Scientist: How does a nanobody grip a site that is part strand, part helix? On urease subunit gamma, a strand offers backbone hydrogen bonds amid polar and acidic side chains, while the neighboring helices mix nonpolar surface with histidines and charged groups.

The target sequence is: MQLTPHEQERLLIHVAADVAEKRRARGVKLNHPEVVALITAHILEGARDGRSVGELMSSGRKLIQRDEVMEGIPEMIHDVQVEATFPDGTKLVTVHEPII

The starting nanobody is: EVQLVESGGGLVQPGGSLRLSCAASGFEFDDYWMYWVRQAPGKGLEWVATISYDGSNKYYVDSVKGRFTISRDNAKKSLYLQMNSLRAEDTAVYYCARDFFGPGVIVLGDEFLVYRGQGTLVTVSS

Computed backbone of the complex, before any changes:
Amino acid sequence: MQLTPHEQERLLIHVAADVAEKRRARGVKLNHPEVVALITAHILEGARDGRSVGELMSSGRKLIQRDEVMEGIPEMIHDVQVEATFPDGTKLVTVHEPII
Amino acid sequence: EVQLVESGGGLVQPGGSLRLSCAASGFEFDDYWMYWVRQAPGKGLEWVATISYDGSNKYYVDSVKGRFTISRDNAKKSLYLQMNSLRAEDTAVYYCARDFFGPGVIVLGDEFLVYRGQGTLVTVSS
């Protein structure tokens, strides 16, 4: 597999997201890096799937519920910004207040 | 250990220019995306600009497009922000920051920005 070093780093984000999802499925409250990984992977995969920036900003706010994360996490995360490659080019996606 | 030191802030009149610098040490500078964020008095952190590890991709918040230019010199391990046509609303403490969660990923919160400097104050006032 011939990935750039930066593509390799992004692959690690997907691995982290897979681990976080398995923990969420078992009822484990997610910590800060687990939440960030889930949101980031959602944006990266949605961009690869050709979903719009607007759609991903909306769906990113529905991904994780307050009762799925450790106390204090929602207040620590105001914005998650991800540079993602869409079929029509590279764009910056911002998810504001991802956990209500 | 990661160290980022901002400089170049000061008092400037509306319409003026400033060039901010950030000296980096303690990590492989050219392996990381770099960012400028700012915090206006009494407000939260606002993302300003992003530059990829090799400088090939640059992104800006809409309010500064056409006025601000982010750049980097990997040989000098330095990040820059050229600010032209400054306005009163640009008054803030400016921080340079390194990515933590991977290339092109930044997370902003009230008090959480893992790798940033002390900041440099820019005041735009007549």

Colleague: All the structures and binding outcomes here are computed predictions, not assay measurements. Numbering runs sequentially along each chain rather than by an antibody scheme. In the starting model, the binder's CDR3 loop pairs its backbone with target His78, Asp79, Gln81 and Glu83, and rests side chains against the helices. Each variant is compared with the baseline, meaning the best design so far.

Scientist: Binder Leu108 makes backbone hydrogen bonds with target His78 and Asp79. If we make Leu108Ile, do we lose predicted affinity?

Colleague: No, we are predicted to gain it, and this variant becomes the baseline. Ile108 keeps those bonds and also packs against target Asp79. Isoleucine branches next to the backbone and favors extended conformations, which may suit a segment lying along a strand.

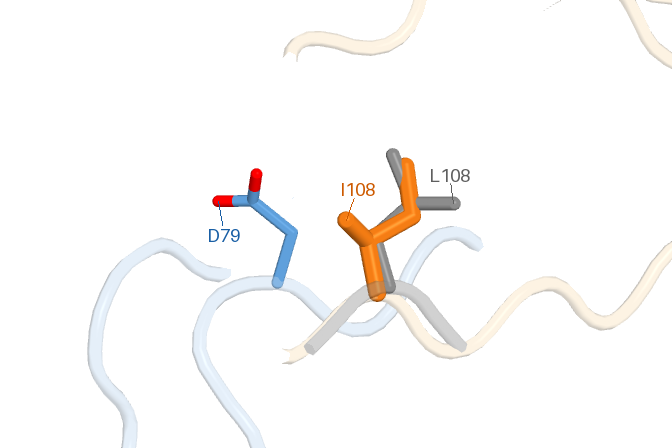
Leu108Ile is shown beside target Asp79, with the old side chain gray, the new one orange and the target blue. These views use one predicted model apiece and draw its polar contacts as dashes; the description keeps to bonds found in a majority of the models.

Scientist: Binder Tyr53, in CDR2, rests on target His6, while Asp110, in CDR3, packs against and hydrogen-bonds to target His78. How should Tyr53Leu+Asp110Thr rank against the baseline?

Colleague: Far below it in predicted binding, so neither edit stays. The variant has no reliable placement on the target. Losing either the aromatic ring or the carboxylate beside a histidine could matter, but their effects cannot be separated.

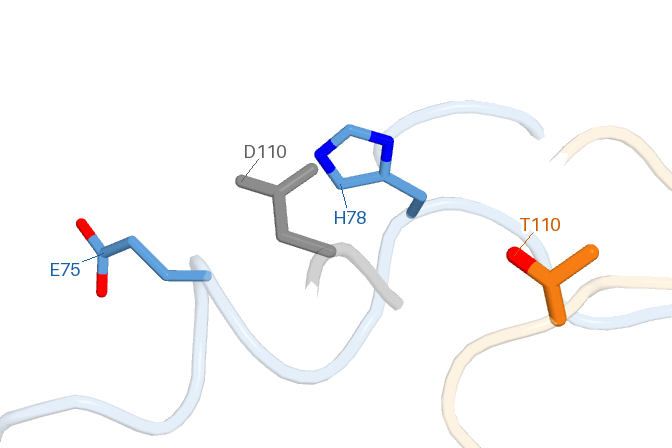
Asp110Thr is shown near target Glu75 and His78, with the variant laid onto the earlier design's pose.

Scientist: Binder Asp31, in CDR1, only grazes target His6, and Gly104, in CDR3, pairs its backbone with target Glu83. Would you expect Asp31Lys+Gly104Glu to help engagement?

Colleague: No, it should hinder engagement severely, and the baseline stands. The model finds no convincing bound arrangement. Glutamate may crowd the backbone pairing and bring negative charge near target Glu9 and Glu83, though the charge reversal at binder position 31 could also contribute.

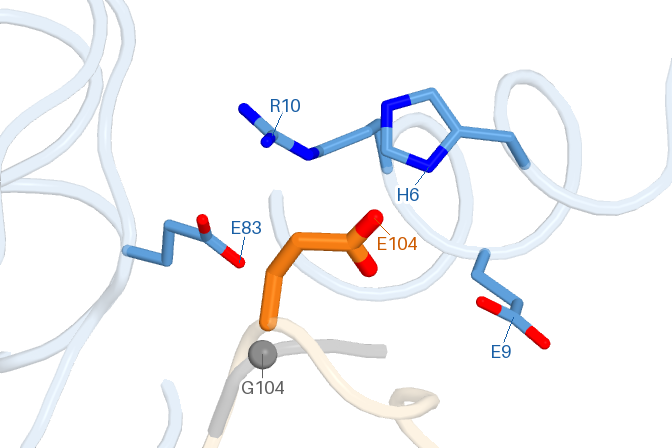
Gly104Glu is shown with target His6, Glu9, Arg10 and Glu83.

Scientist: Binder Val107, in CDR3, nestles against target Val36 and Ile77. Does predicted binding rise after Val107Ile?

Colleague: No, it falls sharply in the prediction, so valine stays. The binder's position becomes uncertain. Isoleucine is just as branched and only one carbon larger, which suggests that this nonpolar recess has little spare room.

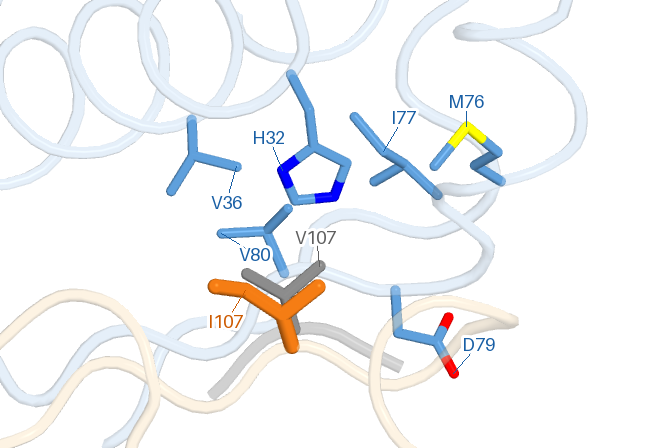
Val107Ile is shown among target residues including Val36, Ile77 and Val80.

Scientist: Binder Phe101, also in CDR3, covers target His32, Pro33 and Val36. If we make Phe101Gly, do we lose predicted affinity?

Colleague: Yes, computed affinity falls greatly, and the edit is dropped. No dependable complex emerges. Glycine removes the whole ring and loosens the backbone, probably leaving this helical patch uncovered.

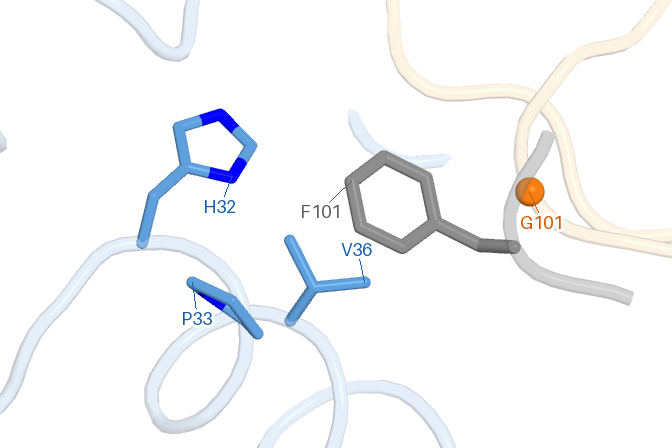
Phe101Gly is shown against target His32, Pro33 and Val36.

Scientist: Binder Ile106, in CDR3, pairs its backbone with target Gln81. Where should Ile106Phe rank?

Colleague: Above the baseline in predicted binding, so Phe106 joins Ile108 in the new baseline. The Gln81 pairing persists, and binder Gly109 gains a backbone hydrogen bond with target Met76. The flat, nonpolar ring may help seat the loop, although no new contact of its own explains the gain.

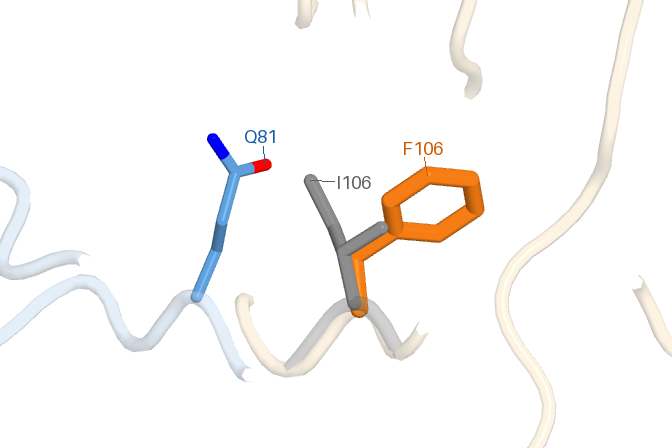
Ile106Phe is shown beside target Gln81.

Scientist: Binder Tyr59, in CDR2, hydrogen-bonds to target Glu83 and lies against it and Leu92. Binder Ile108 pairs with the backbone of target His78 and Asp79. Would you expect Tyr59Met+Ile108Leu to help?

Colleague: No, it should hinder engagement greatly, and both edits are discarded. The binder cannot be placed with confidence. Methionine lacks tyrosine's ring and the hydroxyl that can bond to a carboxylate, while leucine undoes an earlier gain, so both may contribute.

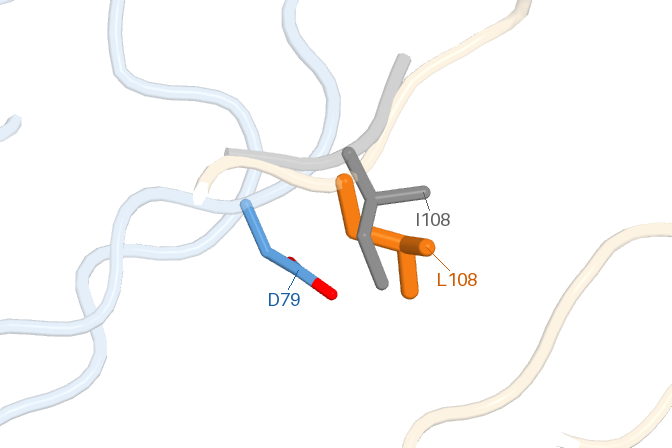
Ile108Leu is shown beside target Asp79.

Scientist: In this baseline, binder Phe101 touches target His32 and Val36. Does predicted binding rise after Phe101Val?

Colleague: No, it is predicted to fall steeply, so phenylalanine remains. Val101 still reaches Val36 but misses His32. Backbone bonds also vanish between binder Gly109 and target Met76, and between binder Asp110 and target Glu75. The ring seems to support the far end of the loop as well as cover its own patch.

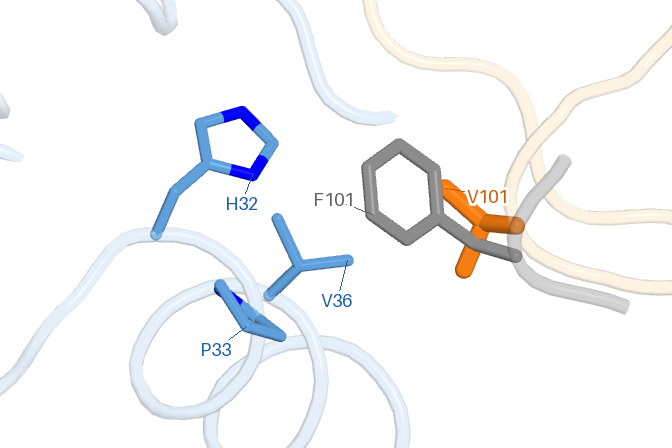
Phe101Val is shown with target His32, Pro33 and Val36.

Scientist: Binder Val107 now contacts target Val36, Ile77 and Val80. If we make Val107Arg, do we lose predicted affinity?

Colleague: Yes, the modelled loss is large, and the baseline is unchanged. There is no trustworthy bound structure to inspect. A long, charged side chain probably fits poorly among these nonpolar residues, consistent with the tight space that isoleucine suggests.

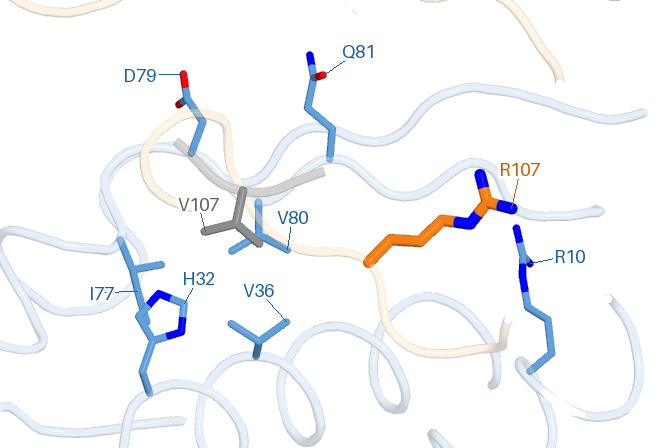
Val107Arg is overlaid on the earlier design's pose, near target residues including Val36, Ile77 and Val80.

Scientist: Binder Gly109, in CDR3, bonds to the backbone of target Met76. How should Gly109Thr rank against the baseline?

Colleague: Far below it in predicted binding, so threonine is not kept. Thr109 touches Met76 but loses the backbone bond. Binder Ile108 gains contact with target Asp79, yet binder Val107, Asp110 and Phe112 lose their respective links to target Ile77, Glu75 and Met76. Threonine's branched shape may push this part of the loop out of place.

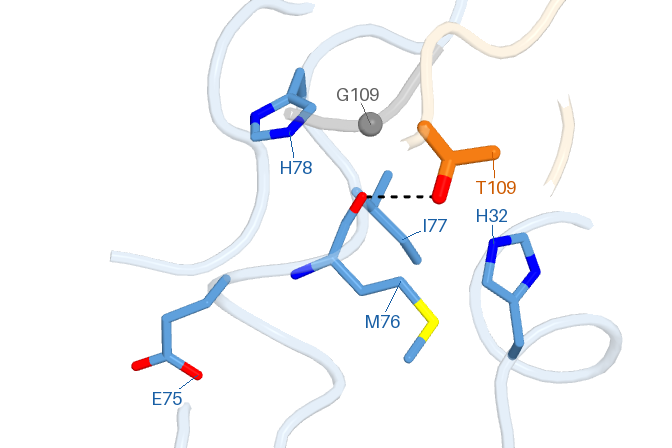
Gly109Thr is shown with target His32 and the stretch from Glu75 to His78.

Scientist: Binder Phe106 holds the backbone pairing with target Gln81. Would you expect Phe106His to help engagement?

Colleague: No, it should hinder it badly, and Phe106 stays. The predicted docking becomes unreliable. Histidine could make the same backbone bonds, so its smaller, more polar ring is the likely difficulty. Aromatic character alone seems insufficient.

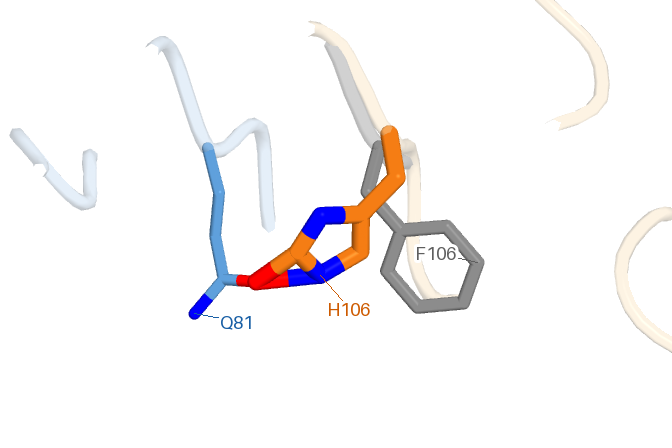
Phe106His is shown beside target Gln81.

Scientist: Binder Tyr59 engages target Glu83 and Leu92, and binder Val107 sits against target Val36, Ile77 and Val80. Does predicted binding rise after Tyr59Pro+Val107Arg?

Colleague: No, computed binding drops heavily, and neither edit is carried forward. The model settles on no clear complex. Proline could distort the binder's own strand, but Val107Arg is already very damaging alone, so this says little about position 59.

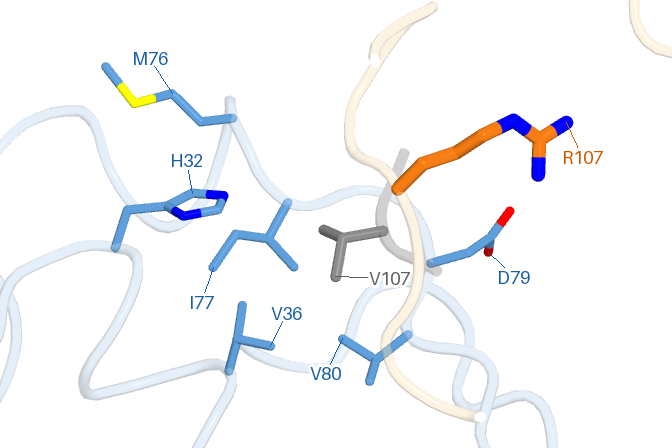
Val107Arg is shown with target His32, Val36, Met76, Ile77, Asp79 and Val80.

Scientist: Take binder Phe101 again, lying on target His32 and Val36. If we make Phe101Leu, do we lose predicted affinity?

Colleague: Yes, expected affinity falls a long way, so the ring is retained. This variant has no well-defined binding position. Together with glycine and valine, leucine suggests that the patch needs phenylalanine's reach and flat face, beyond simple hydrophobicity.

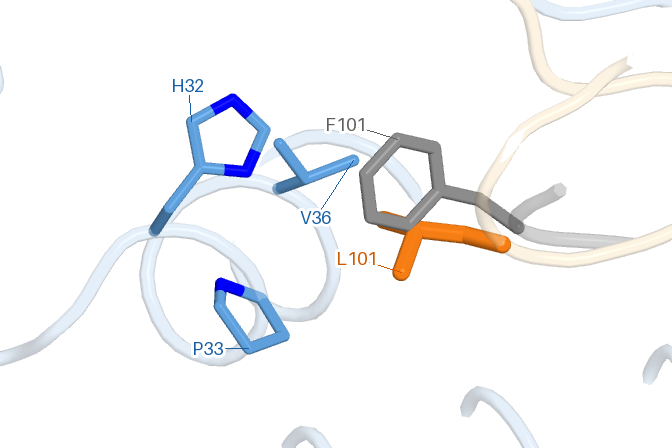
Phe101Leu is shown against target His32, Pro33 and Val36.

Scientist: Binder Tyr53 leans on target His6, and binder Phe106 pairs with target Gln81. Where should Tyr53His+Phe106Trp rank?

Colleague: Far below the baseline in predicted binding, and both edits are set aside. The complex is too uncertain to read contacts from. Tryptophan may be too bulky, or histidine may replace tyrosine poorly, but neither edit is isolated.

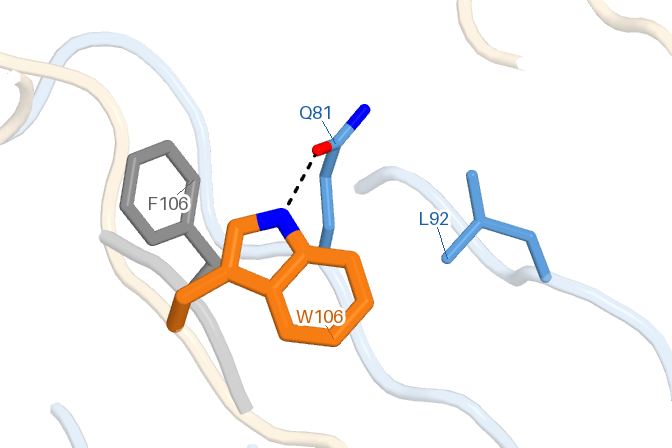
Phe106Trp is shown with target Gln81 and Leu92.

Scientist: Binder Gly102, in CDR3, has no consistent contact with the target. Would you expect Gly102Asn to help engagement?

Colleague: No, it should hinder it strongly, so glycine stays. No credible docking remains, and direct contacts do not explain why. Between binder Phe101 and Pro103, glycine may permit a tight turn, or there may be no room for a side chain.

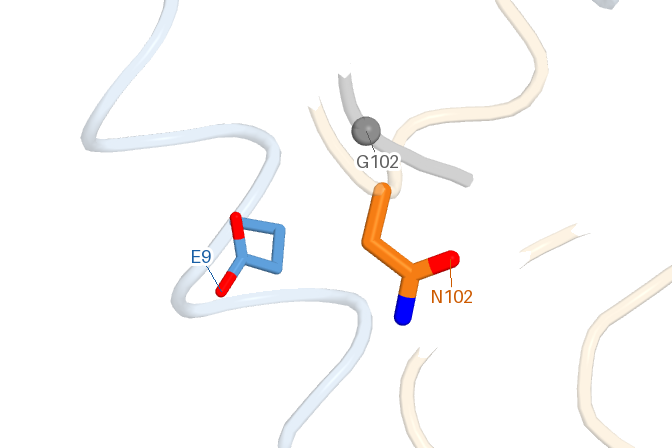
Gly102Asn is shown near target Glu9.

Scientist: Binder Asn57, in CDR2, hydrogen-bonds to target Glu83, and binder Gly109 bonds to the backbone of target Met76. Does predicted binding rise after Asn57Arg+Gly109Ser?

Colleague: Yes, it rises in the prediction, and both edits enter the baseline. Arg57 lies against Glu83 and forms a salt bridge with it. Ser109 packs against and hydrogen-bonds to target His32, while binder Asp110 shifts its backbone bond from target Glu75 to Met76. Binder Ile108 gains packing with target His78 and Asp79, although binder Val107 leaves target Ile77 and binder Phe112 leaves target Met76.

Arginine plausibly complements the acidic strand, and serine offers a hydroxyl without threonine's extra methyl group. Since they arrive together, neither can take the credit alone.

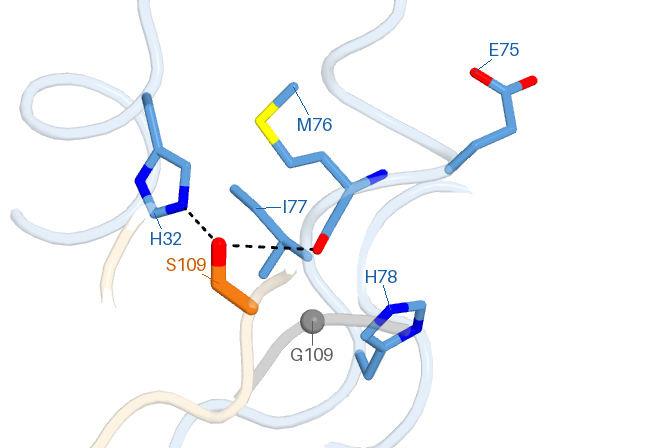
Gly109Ser is shown with target His32 and the stretch from Glu75 to His78.

Scientist: Which design comes out best overall?

Colleague: The one carrying Asn57Arg+Ile106Phe+Leu108Ile+Gly109Ser. Its predicted binding is far better than that of the starting nanobody, and its interface is modelled with confidence.

Its sequence is: EVQLVESGGGLVQPGGSLRLSCAASGFEFDDYWMYWVRQAPGKGLEWVATISYDGSRKYYVDSVKGRFTISRDNAKKSLYLQMNSLRAEDTAVYYCARDFFGPGVFVISDEFLVYRGQGTLVTVSS

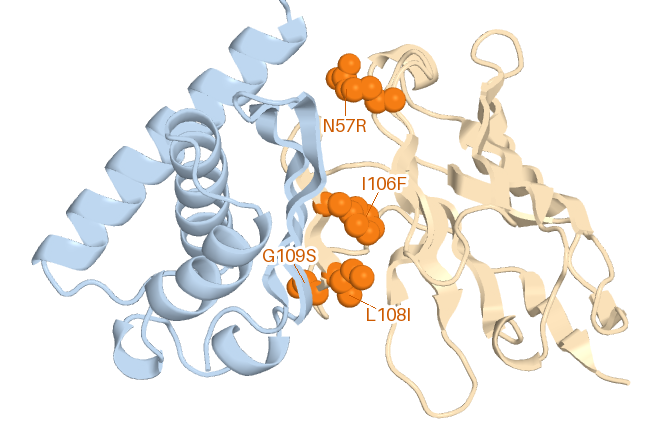
The whole final complex is shown with the target pale blue, the binder pale orange and the side chains that differ from the start as orange spheres.

Scientist: What does this target want from a binder, then?

Colleague: The predictions favor a CDR3 that pairs its backbone along the target strand from His78 to Glu83 while fitting nonpolar side chains against the adjacent helical surface. On the binder, that means phenylalanine at 101 over target His32, Pro33 and Val36, and a compact valine at 107 against target Val36 and Val80. Along the paired segment, they prefer phenylalanine at 106 and isoleucine at 108, with glycine at 102 leading into it.

Around that core, they favor polar partners: binder Arg57 and Ser109, supported only as a pair, facing target Glu83 and His32 respectively. Binder Tyr59, Gly104 and Asp110 make hydrogen bonds that look worth keeping, though each is changed only alongside another edit.

The predictions argue against shrinking binder position 101, adding a side chain at 102, putting histidine at 106, enlarging 107 or placing threonine at 109. Even a single added carbon can carry a large predicted cost here, so side chains need to match this site in shape as well as chemistry.